The target, a bacterial restriction endonuclease type IV Mrr domain-containing protein (possibly a single domain of it): MLEDPVEQLAEWKRELEGAWRAIPKPFRNDHSVRRTLQCHLFARICSAEVRVVADYLPPRVQDRAVDLIVVREDLEIAWAICFDTLVALAAVKSLGSFAARNKVIFTTGMIEKKVQESRFFLNAEIQHVHLRPFDHFA

The starting binder, a nanobody of 118 residues: EVQLLESGGGEVQPGGSLRLSCAASGFTISGINMHWYRQAPGKQREWVSTINGRDVGFYAESVKGRFTISRDNAKNTLYLQMSSLRAEDTAVYYCARFSGYGGLDIVWGQGTLVTVKP

The predicted pose of the binder on its target:
């Protein structure tokens, strides 16, 4: 994992967009894309130095699991990660309920205006990265 | 218009201290992630420090224990307190805001030069 959080997000954005393109076309729907990206990133990050935990339910907010947390050996949460179609208030509240070094929501919505409008819900502590797997080919 | 303006760079002896400032205009720094980067001559720009929306600071291993990131919300200004400076800290220091939409909308300052004499 990179020390630079901005470069780490840039690397993950490229990798996630590639993983999305690799999903066979007939099986791409909103749910399957988000879950495939979650699984891909889980496998990508898992190493001897960190543990990745899927679907973590924070103690204080249990109506929306955090899709991944990346946990260091000292039990510090280095990253808390959600995948959503749009920036969702439930994800913002869940991410905001506990301490992590870095917090990110990756969005997969295909309607740019709706994705931009959903940023109304962002907490300033949370980074938003929108995935555009097909823009590079237009 | 969003702008970042760094200041406080200069020459310093090894073991010395400097405080860098980054004045923000066009947006409010309170509650957002703000970053410091540096670029030494002939090297790629590298991450130095981040302050998150809860005012918790994080640091590259090369500067941990020596540098402290902070902000003054009333002055809309980000700081980097540098102590125990070494020759390898010589670089142009940049502050940055990362907005995240579309991935990587980064606003950079113009930079301030820090020179640690050998």
């Amino acid at each position: 994992m990179l020390e630079d959080p901005v470069e780490q997000l840039a690397e993950w954005k490229r990798e996630l967009e590639g993983a999305w393109r690799a999903i066979p076309k007939p099986f791409r729907n909103d749910h399957s894309v988000r879950r495939t990206l979650q699984c891909h990133l889980f496998a990508r990050i898992c190493s001897a130095e960190v543990r990745v935990v899927a679907d973590y339910l924070p103690p204080r907010v249990q109506d929306r699991a955090v899709d991944l947390i990346v946990v260091r050996e000292d039990l510090e949460i280095a990253w808390a990660i959600c995948f959503d179609t749009l920036v969702a208030l439930a994800a913002v509240k869940s991410l905001g309920s506990f301490a992590a070094r870095n917090k990110v929501i990756f969005t997969t919505g295909m309607i740019e205006k709706k994705v931009q409008e959903s940023r109304f819900f962002l907490n300033a502590e949370i980074q938003h990265v929108h995935l555009r797997p097909f823009d590079h080919f237009a | 218009e969003v702008q970042l303006l760094e200041s406080g760079g200069g020459e310093v002896q090894p073991g010395g201290s400097l405080r860098l400032s980054c004045a923000a205009s066009g947006f409010t720094i309170s509650g957002i992630n703000m970053h410091w980067y540096r670029q030494a001559p002939g090297k790629q720009r590298e991450w130095v420090s981040t302050i998150n929306g809860r005012d918790v600071g994080f640091y590259a291993e090369s500067v941990k224990g020596r540098f402290t990131i902070s902000r003054d919300n009333a002055k809309n200004t980000l700081y980097l307190q540098m102590s125990s400076l070494r020759a390898e800290d010589t670089a142009v220091y940049y502050c940055a805001r990362f907005s995240g939409y579309g991935g990587l909308d980064i606003v950079w300052g113009q930079g301030t030069l820090v020179t640690v004499k050998p």

The site combined helical residues of the target, including P5, V6, L9, A10, Q116 and R119, with the strand from Q127 to H130 and loops around D4, R101 and E125. The nanobody's framework residues Y37 and W47 lay against the target's N-terminal end. CDR1 reached target A124, CDR2 faced R101 and E125, and CDR3 stretched from V6 and A10 to Q116 and R132.

Residues are numbered sequentially along each chain, without an antibody numbering scheme. Each mutant was made from, and compared with, the best design up to that point, called the reference. All structures and outcomes described here were computed, and none was measured in an experiment.

## Mutant 1: T50L

Binder T50, in CDR2, only grazed target P5. With leucine in its place, the nanobody was predicted to bind about as well as before, and the starting design remained the reference. L50 did pack against the proline ring, a reasonable partner for an aliphatic side chain, but that extra contact apparently added little.

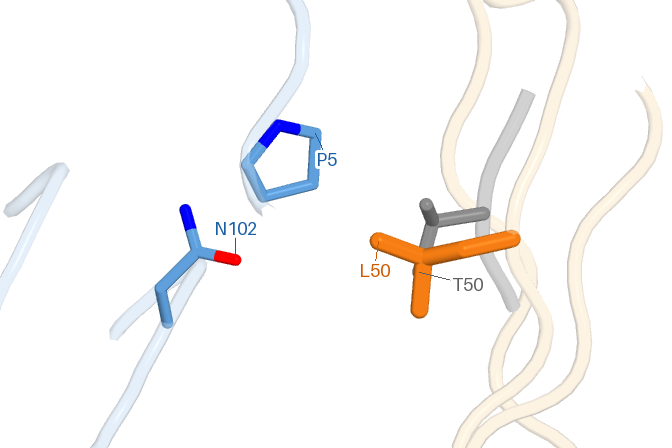
T50L beside target P5 and N102, with the old side chain in gray, the new one in orange and target residues in blue. Throughout, dashed lines are the polar contacts of just the one model drawn; a bond that most other predictions lack is treated as absent in the text.

## Mutant 2: N52E/R54Y/G103D

In CDR2, N52 lightly touched target A100 and R101. Binder R54 formed a salt bridge with target E125 and hydrogen-bonded to the backbone of G96, while sitting near the like charge of K103. In CDR3, G103 brushed target K13 and H130.

The triple mutant was predicted to bind far worse and was set aside. It gave no reliable bound structure, so its contacts could not be read. Losing the arginine's salt bridge was one plausible cost and accommodating two new carboxylates another, but the substitutions could not be judged separately.

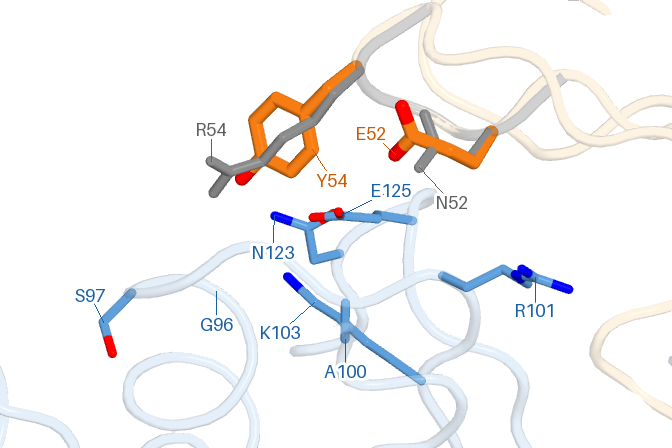
R54Y and N52E laid onto the reference pose, near target G96, A100, R101, K103 and E125.

## Mutant 3: Y101S

Y101 in CDR3 hydrogen-bonded to target E112 and rested against V115, Q116, R119 and H128. Replacing it with serine left predicted binding essentially unchanged, and the substitution was not kept.

S101 made backbone hydrogen bonds with target Q116 and R132. Binder G100 gained one to target R119, and binder G102 paired its backbone with that of target H130. These main-chain bonds probably made up for the lost aromatic packing.

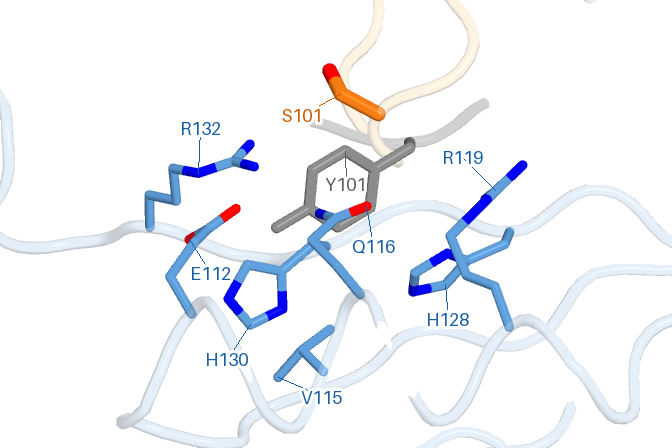
Y101S among target E112, V115, Q116, R119, H128, H130 and R132.

## Mutant 4: G53K

Binder G53, in CDR2, was in marginal contact with target E125. Lysine here gave a mutant predicted to bind far worse, so the glycine stayed. The complex could not be modelled with confidence. Although lysine complements a glutamate in charge, the loop may have had no room for a long side chain, or may have needed a backbone shape that glycine adopts most easily.

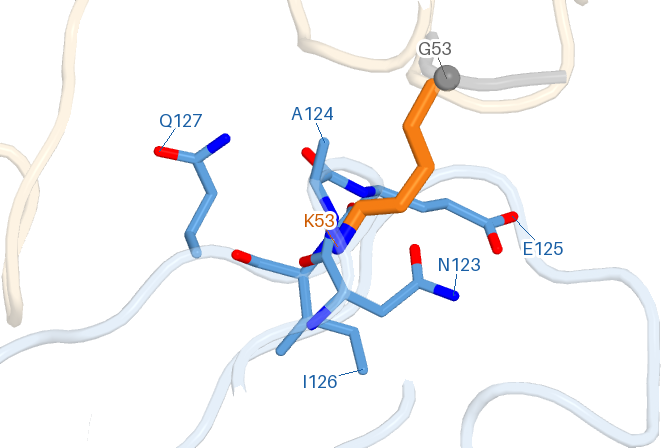
G53K superimposed on the reference pose, beside target N123 through Q127.

## Mutant 5: Y101D

Aspartate replaced binder Y101, the tyrosine that bonded to target E112 and lay against V115, Q116, R119 and H128. This mutant was predicted to bind better and became the reference.

D101 made a backbone hydrogen bond to target Q116, while binder G100 bonded to target R119 and binder G102 to the backbone of target H130. Serine had produced the same bonds without a net gain, so they were unlikely to be the whole explanation. The negative charge may have suited the neighborhood of target R119 and R132, although no salt bridge appeared.

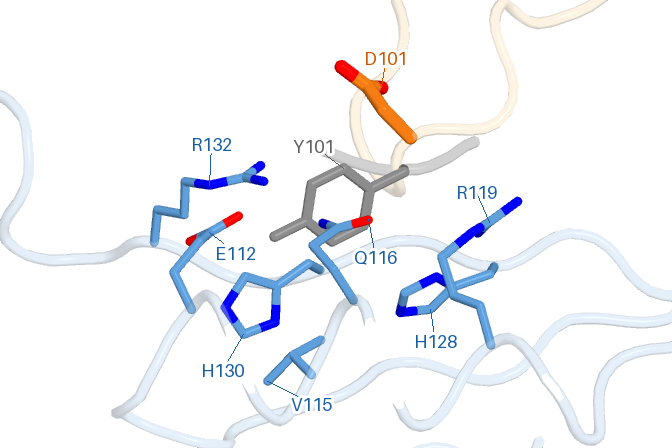
Y101D with target E112, Q116, R119, H130 and R132 around it.

## Mutant 6: R54V/F98K/G102W

Binder R54 paired with target E125, lay against A99 and hydrogen-bonded to the backbone of target G96 and F98. The binder's own F98, in CDR3, contacted target V6, L9 and Q127, and binder G102 held the main-chain bond to target H130.

Predicted binding was far worse, and none of the three was retained. No trustworthy pose emerged. Each substitution carried a possible penalty: valine could not reproduce the arginine's polar bonds, lysine brought charge to a hydrophobic patch, and tryptophan added bulk where the backbones met.

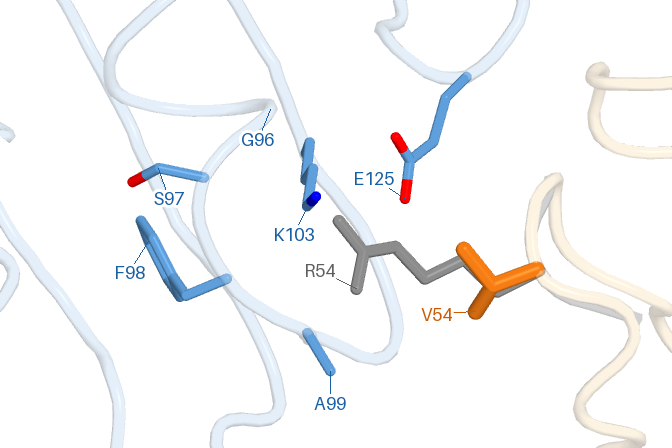
R54V placed on the reference pose, with target G96, F98, A99, K103 and E125.

## Mutant 7: F58D

The ring of F58 in CDR2 lay against target R101. The aspartate mutant was predicted to bind worse, leaving the reference as it was.

D58 kept contact with R101 and even formed a salt bridge with it, so the contacts alone did not explain the loss. An exposed salt bridge often fails to repay the cost of stripping water from its charges, and nearby target E76 may also have disfavored an acid.

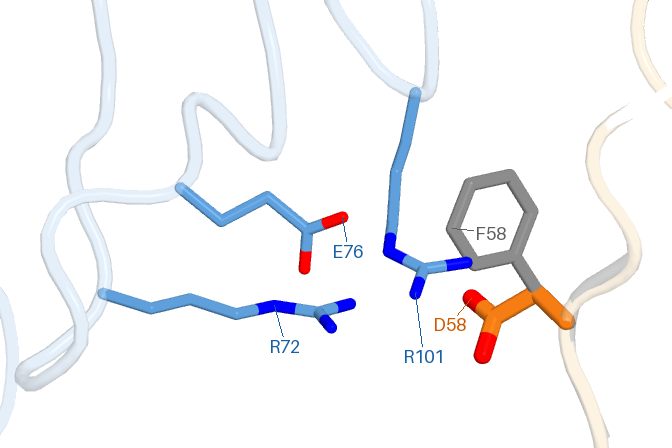
F58D near target R72, E76 and R101.

## Mutant 8: T50W

Tryptophan was substituted for binder T50, which sat just within reach of target P5. The result was predicted to bind far worse and was dropped.

W50 made only glancing contacts with target P5, R101, N102 and Q127. Elsewhere, binder D101 gained a backbone hydrogen bond to target R132, and binder F98 lost its packing with target L9. Since leucine had been tolerated here, the larger, rigid indole probably exceeded the available space and shifted the interface.

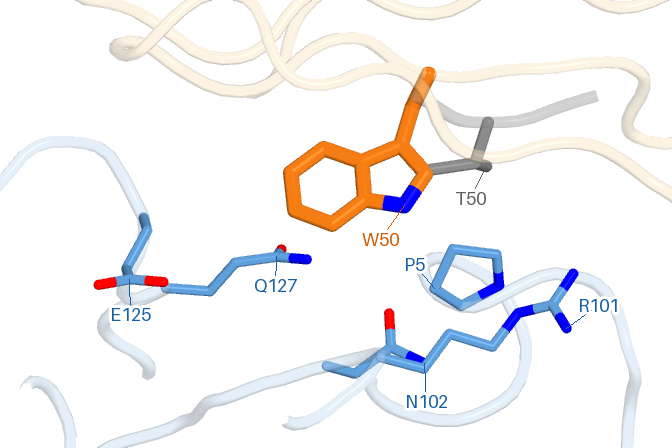
T50W with target P5, R101, N102, E125 and Q127.

## Mutant 9: G102R

Binder G102 was hydrogen-bonded, backbone to backbone, with H130 in the target's strand. With arginine at this position, the nanobody was predicted to bind far worse, and G102 was retained. No dependable binding mode was found. The close approach of the two main chains likely left little space for a large side chain, and target R119 and R132 may have repelled the added positive charge.

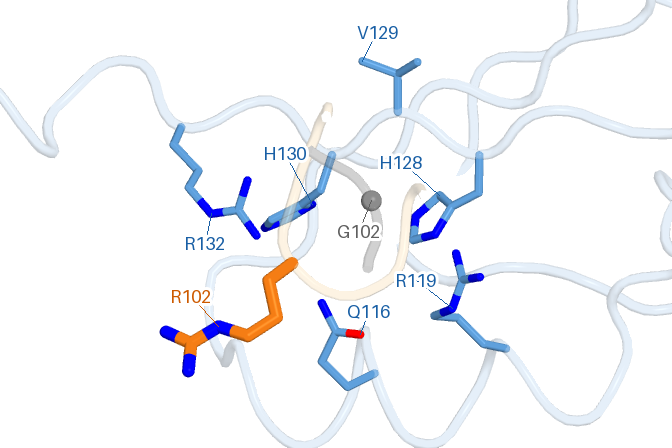
G102R overlaid on the reference pose, near target Q116, R119, H130 and R132.

## Mutant 10: I32M/G53Y/L104M

I32 in CDR1 packed against target A124, and G53 in CDR2 skimmed target E125. L104 in CDR3 sat on the helical face formed by target L9, A10 and K13. Together the substitutions made predicted binding far worse, and all were discarded.

Y53 contacted target A124 and hydrogen-bonded to E125, but M32 scarcely reached A124 and M104 had no stable partner. Binder Y37 lost target V6, and binder R54 lost its bond to target G96. Binder D101 now touched target H128 and H130 and lay near the like charge of E112. Loss of the leucine's packing or displacement by the tyrosine could each have contributed.

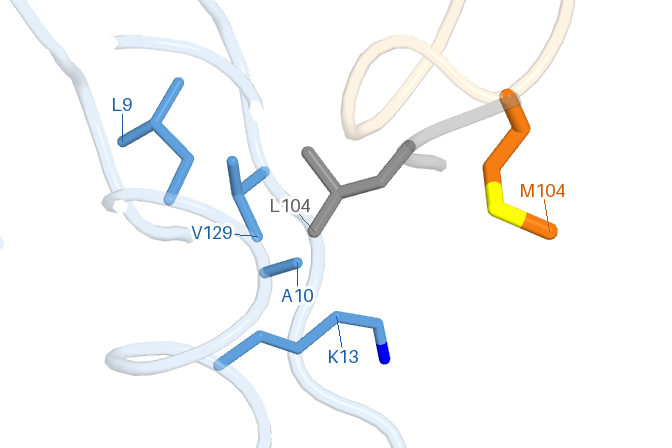
L104M beside target L9, A10, K13 and V129.

## Mutant 11: G31N/F58Q/G100Q

G31 in CDR1 made slight contact with target A124 and E125, F58 in CDR2 leaned on target R101, and G100 in CDR3 had a backbone hydrogen bond to target R119. The combination was predicted to bind better, and all three joined Y101D in the reference.

N31 packed against target A124, and Q100 preserved the bond to R119. Q58 stayed on target R101 and added a hydrogen bond to N102, suggesting that a neutral amide suited this spot better than aspartate had. Binder N33 gained packing and a hydrogen bond with target Q127, and binder G53 formed a main-chain bond with target A124. Meanwhile, binder R54 left target G96 and K103, and binder F98 lost target L9. The added hydrogen bonds may have driven the gain, but no single substitution could be credited.

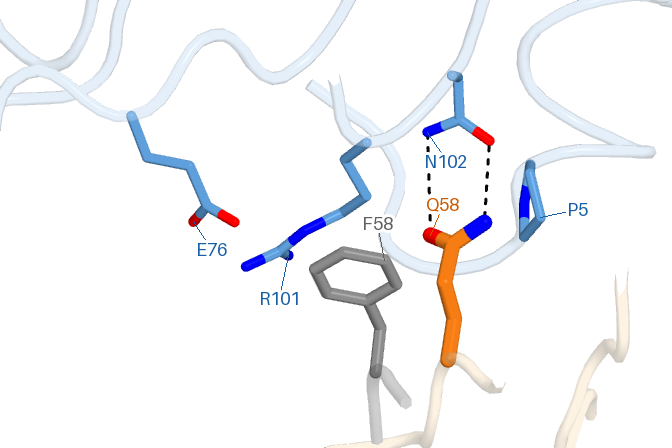
F58Q among target P5, E76, R101 and N102.

## Mutant 12: T50V/R54E/G103N

In this reference, binder R54 lay against target A124 and E125, while binder T50 and G103 only brushed target P5 and R132, respectively. The mutant was predicted to bind far worse and was not carried forward.

V50 remained at the edge of P5, and E54 kept contact with A124 alone. N103 hydrogen-bonded to target R132, and binder Q58 to the backbone of target R101, but packing was lost between binder N33 and target Q127 and between binder L104 and target K13. Reversing the charge beside target E125 was a likely cause, though it was never tested alone.

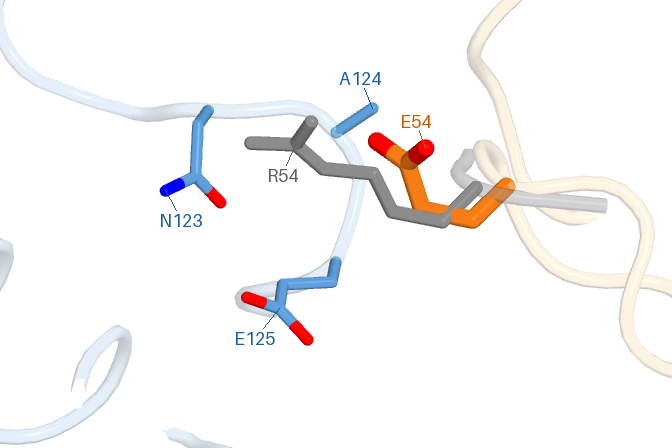
R54E next to target N123, A124 and E125.

## Mutant 13: N31G

Binder N31, which rested on target A124, was returned to glycine. The reversion made no appreciable difference to predicted binding, so the reference kept N31. G31 retained only a faint contact with A124. That packing therefore seemed dispensable, pointing to F58Q, G100Q or both as the source of the gain in mutant 11.

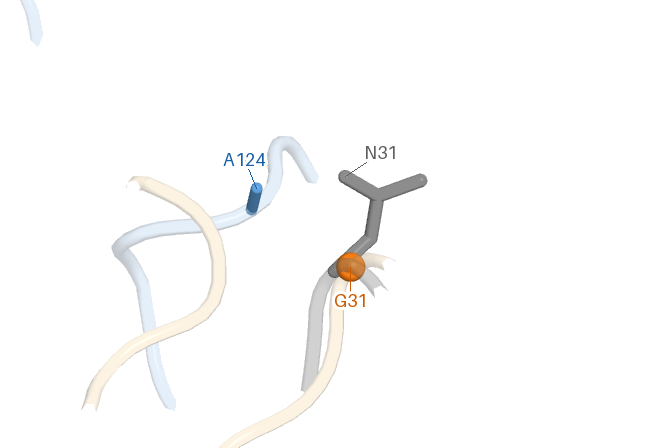
N31G beside target A124.

## Mutant 14: F98L

Binder F98, in CDR3, packed against target V6 in the reference. The leucine mutant was predicted to bind far better and took over as the reference.

L98 still contacted V6, and the changes appeared elsewhere. Binder T50 closed onto target P5, and binder N52 hydrogen-bonded to the backbone of target A100 and R101. In exchange, binder N33 and G53 lost their hydrogen bonds to target Q127 and A124, and binder R54 lost its packing on target E125. A smaller, still hydrophobic side chain may have let the nanobody settle so that CDR2 met the target's R101 loop more closely.

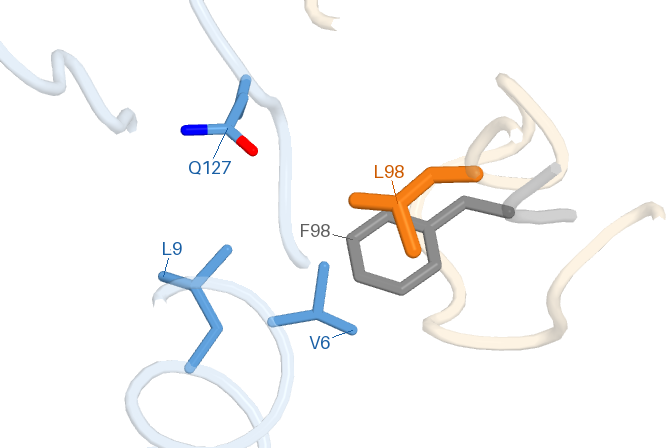
F98L with target V6, L9 and Q127.

## Mutant 15: S30D

S30 in CDR1 lay at the rim of the interface, hardly touching target A124. With aspartate there, the binder was predicted to bind neither better nor worse, and serine was kept. D30 was just as loosely associated with A124, and its charge probably stayed in solvent.

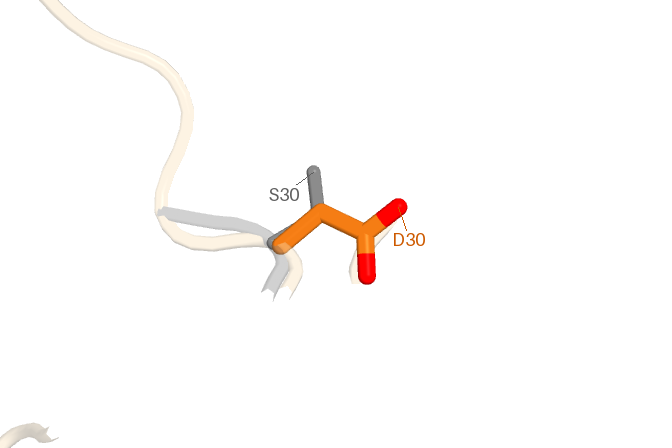
S30D, with no target residue close enough to be drawn.

## The best design and the target's preferences

The best design overall carried G31N/F58Q/F98L/G100Q/Y101D: EVQLLESGGGEVQPGGSLRLSCAASGFTISNINMHWYRQAPGKQREWVSTINGRDVGQYAESVKGRFTISRDNAKNTLYLQMSSLRAEDTAVYYCARLSQDGGLDIVWGQGTLVTVKP

It was predicted to bind far better than the starting nanobody, and its interface was modelled with confidence.

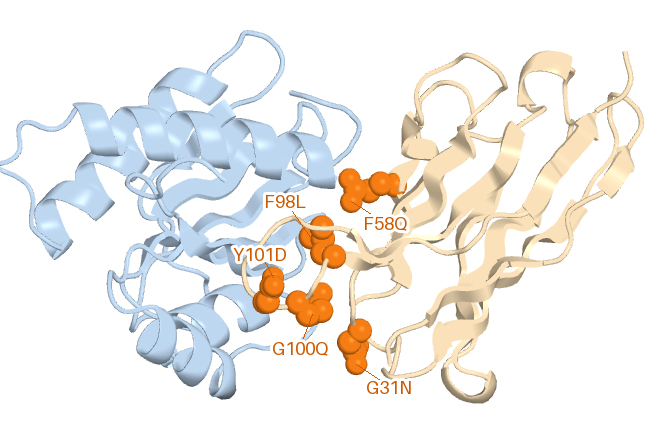
The whole final complex, with the target in pale blue, the binder in pale orange and side chains that differ from the start as orange spheres.

The predictions favored moderately sized hydrophobic side chains on the target's N-terminal helix. Binder L98 and I106, along with H35, covered target V6, and binder L104 covered L9, A10 and K13. Leucine was much preferred to phenylalanine at binder position 98. Framework Y37 and W47 held target E3 to P5, though neither was varied.

Elsewhere, the favored contacts were largely polar. Binder Q100, D101 and G102 made backbone hydrogen bonds to target R119, Q116 and H130, with aspartate preferred to tyrosine or serine at 101. In CDR2, N52 bonded to the backbone of target A100 and R101, and neutral Q58 to N102. In the final model, binder R54 bonded to the backbone of target G96 and F98 and formed a salt bridge with E125.

The predictions argued against large side chains in place of binder G53 and G102, tryptophan at 50 and aspartate at 58. They also supported keeping binder R54, G103 and L104, with less certainty because these were changed only in combinations. Binder positions 30 and 31 tolerated the small and polar residues tried there.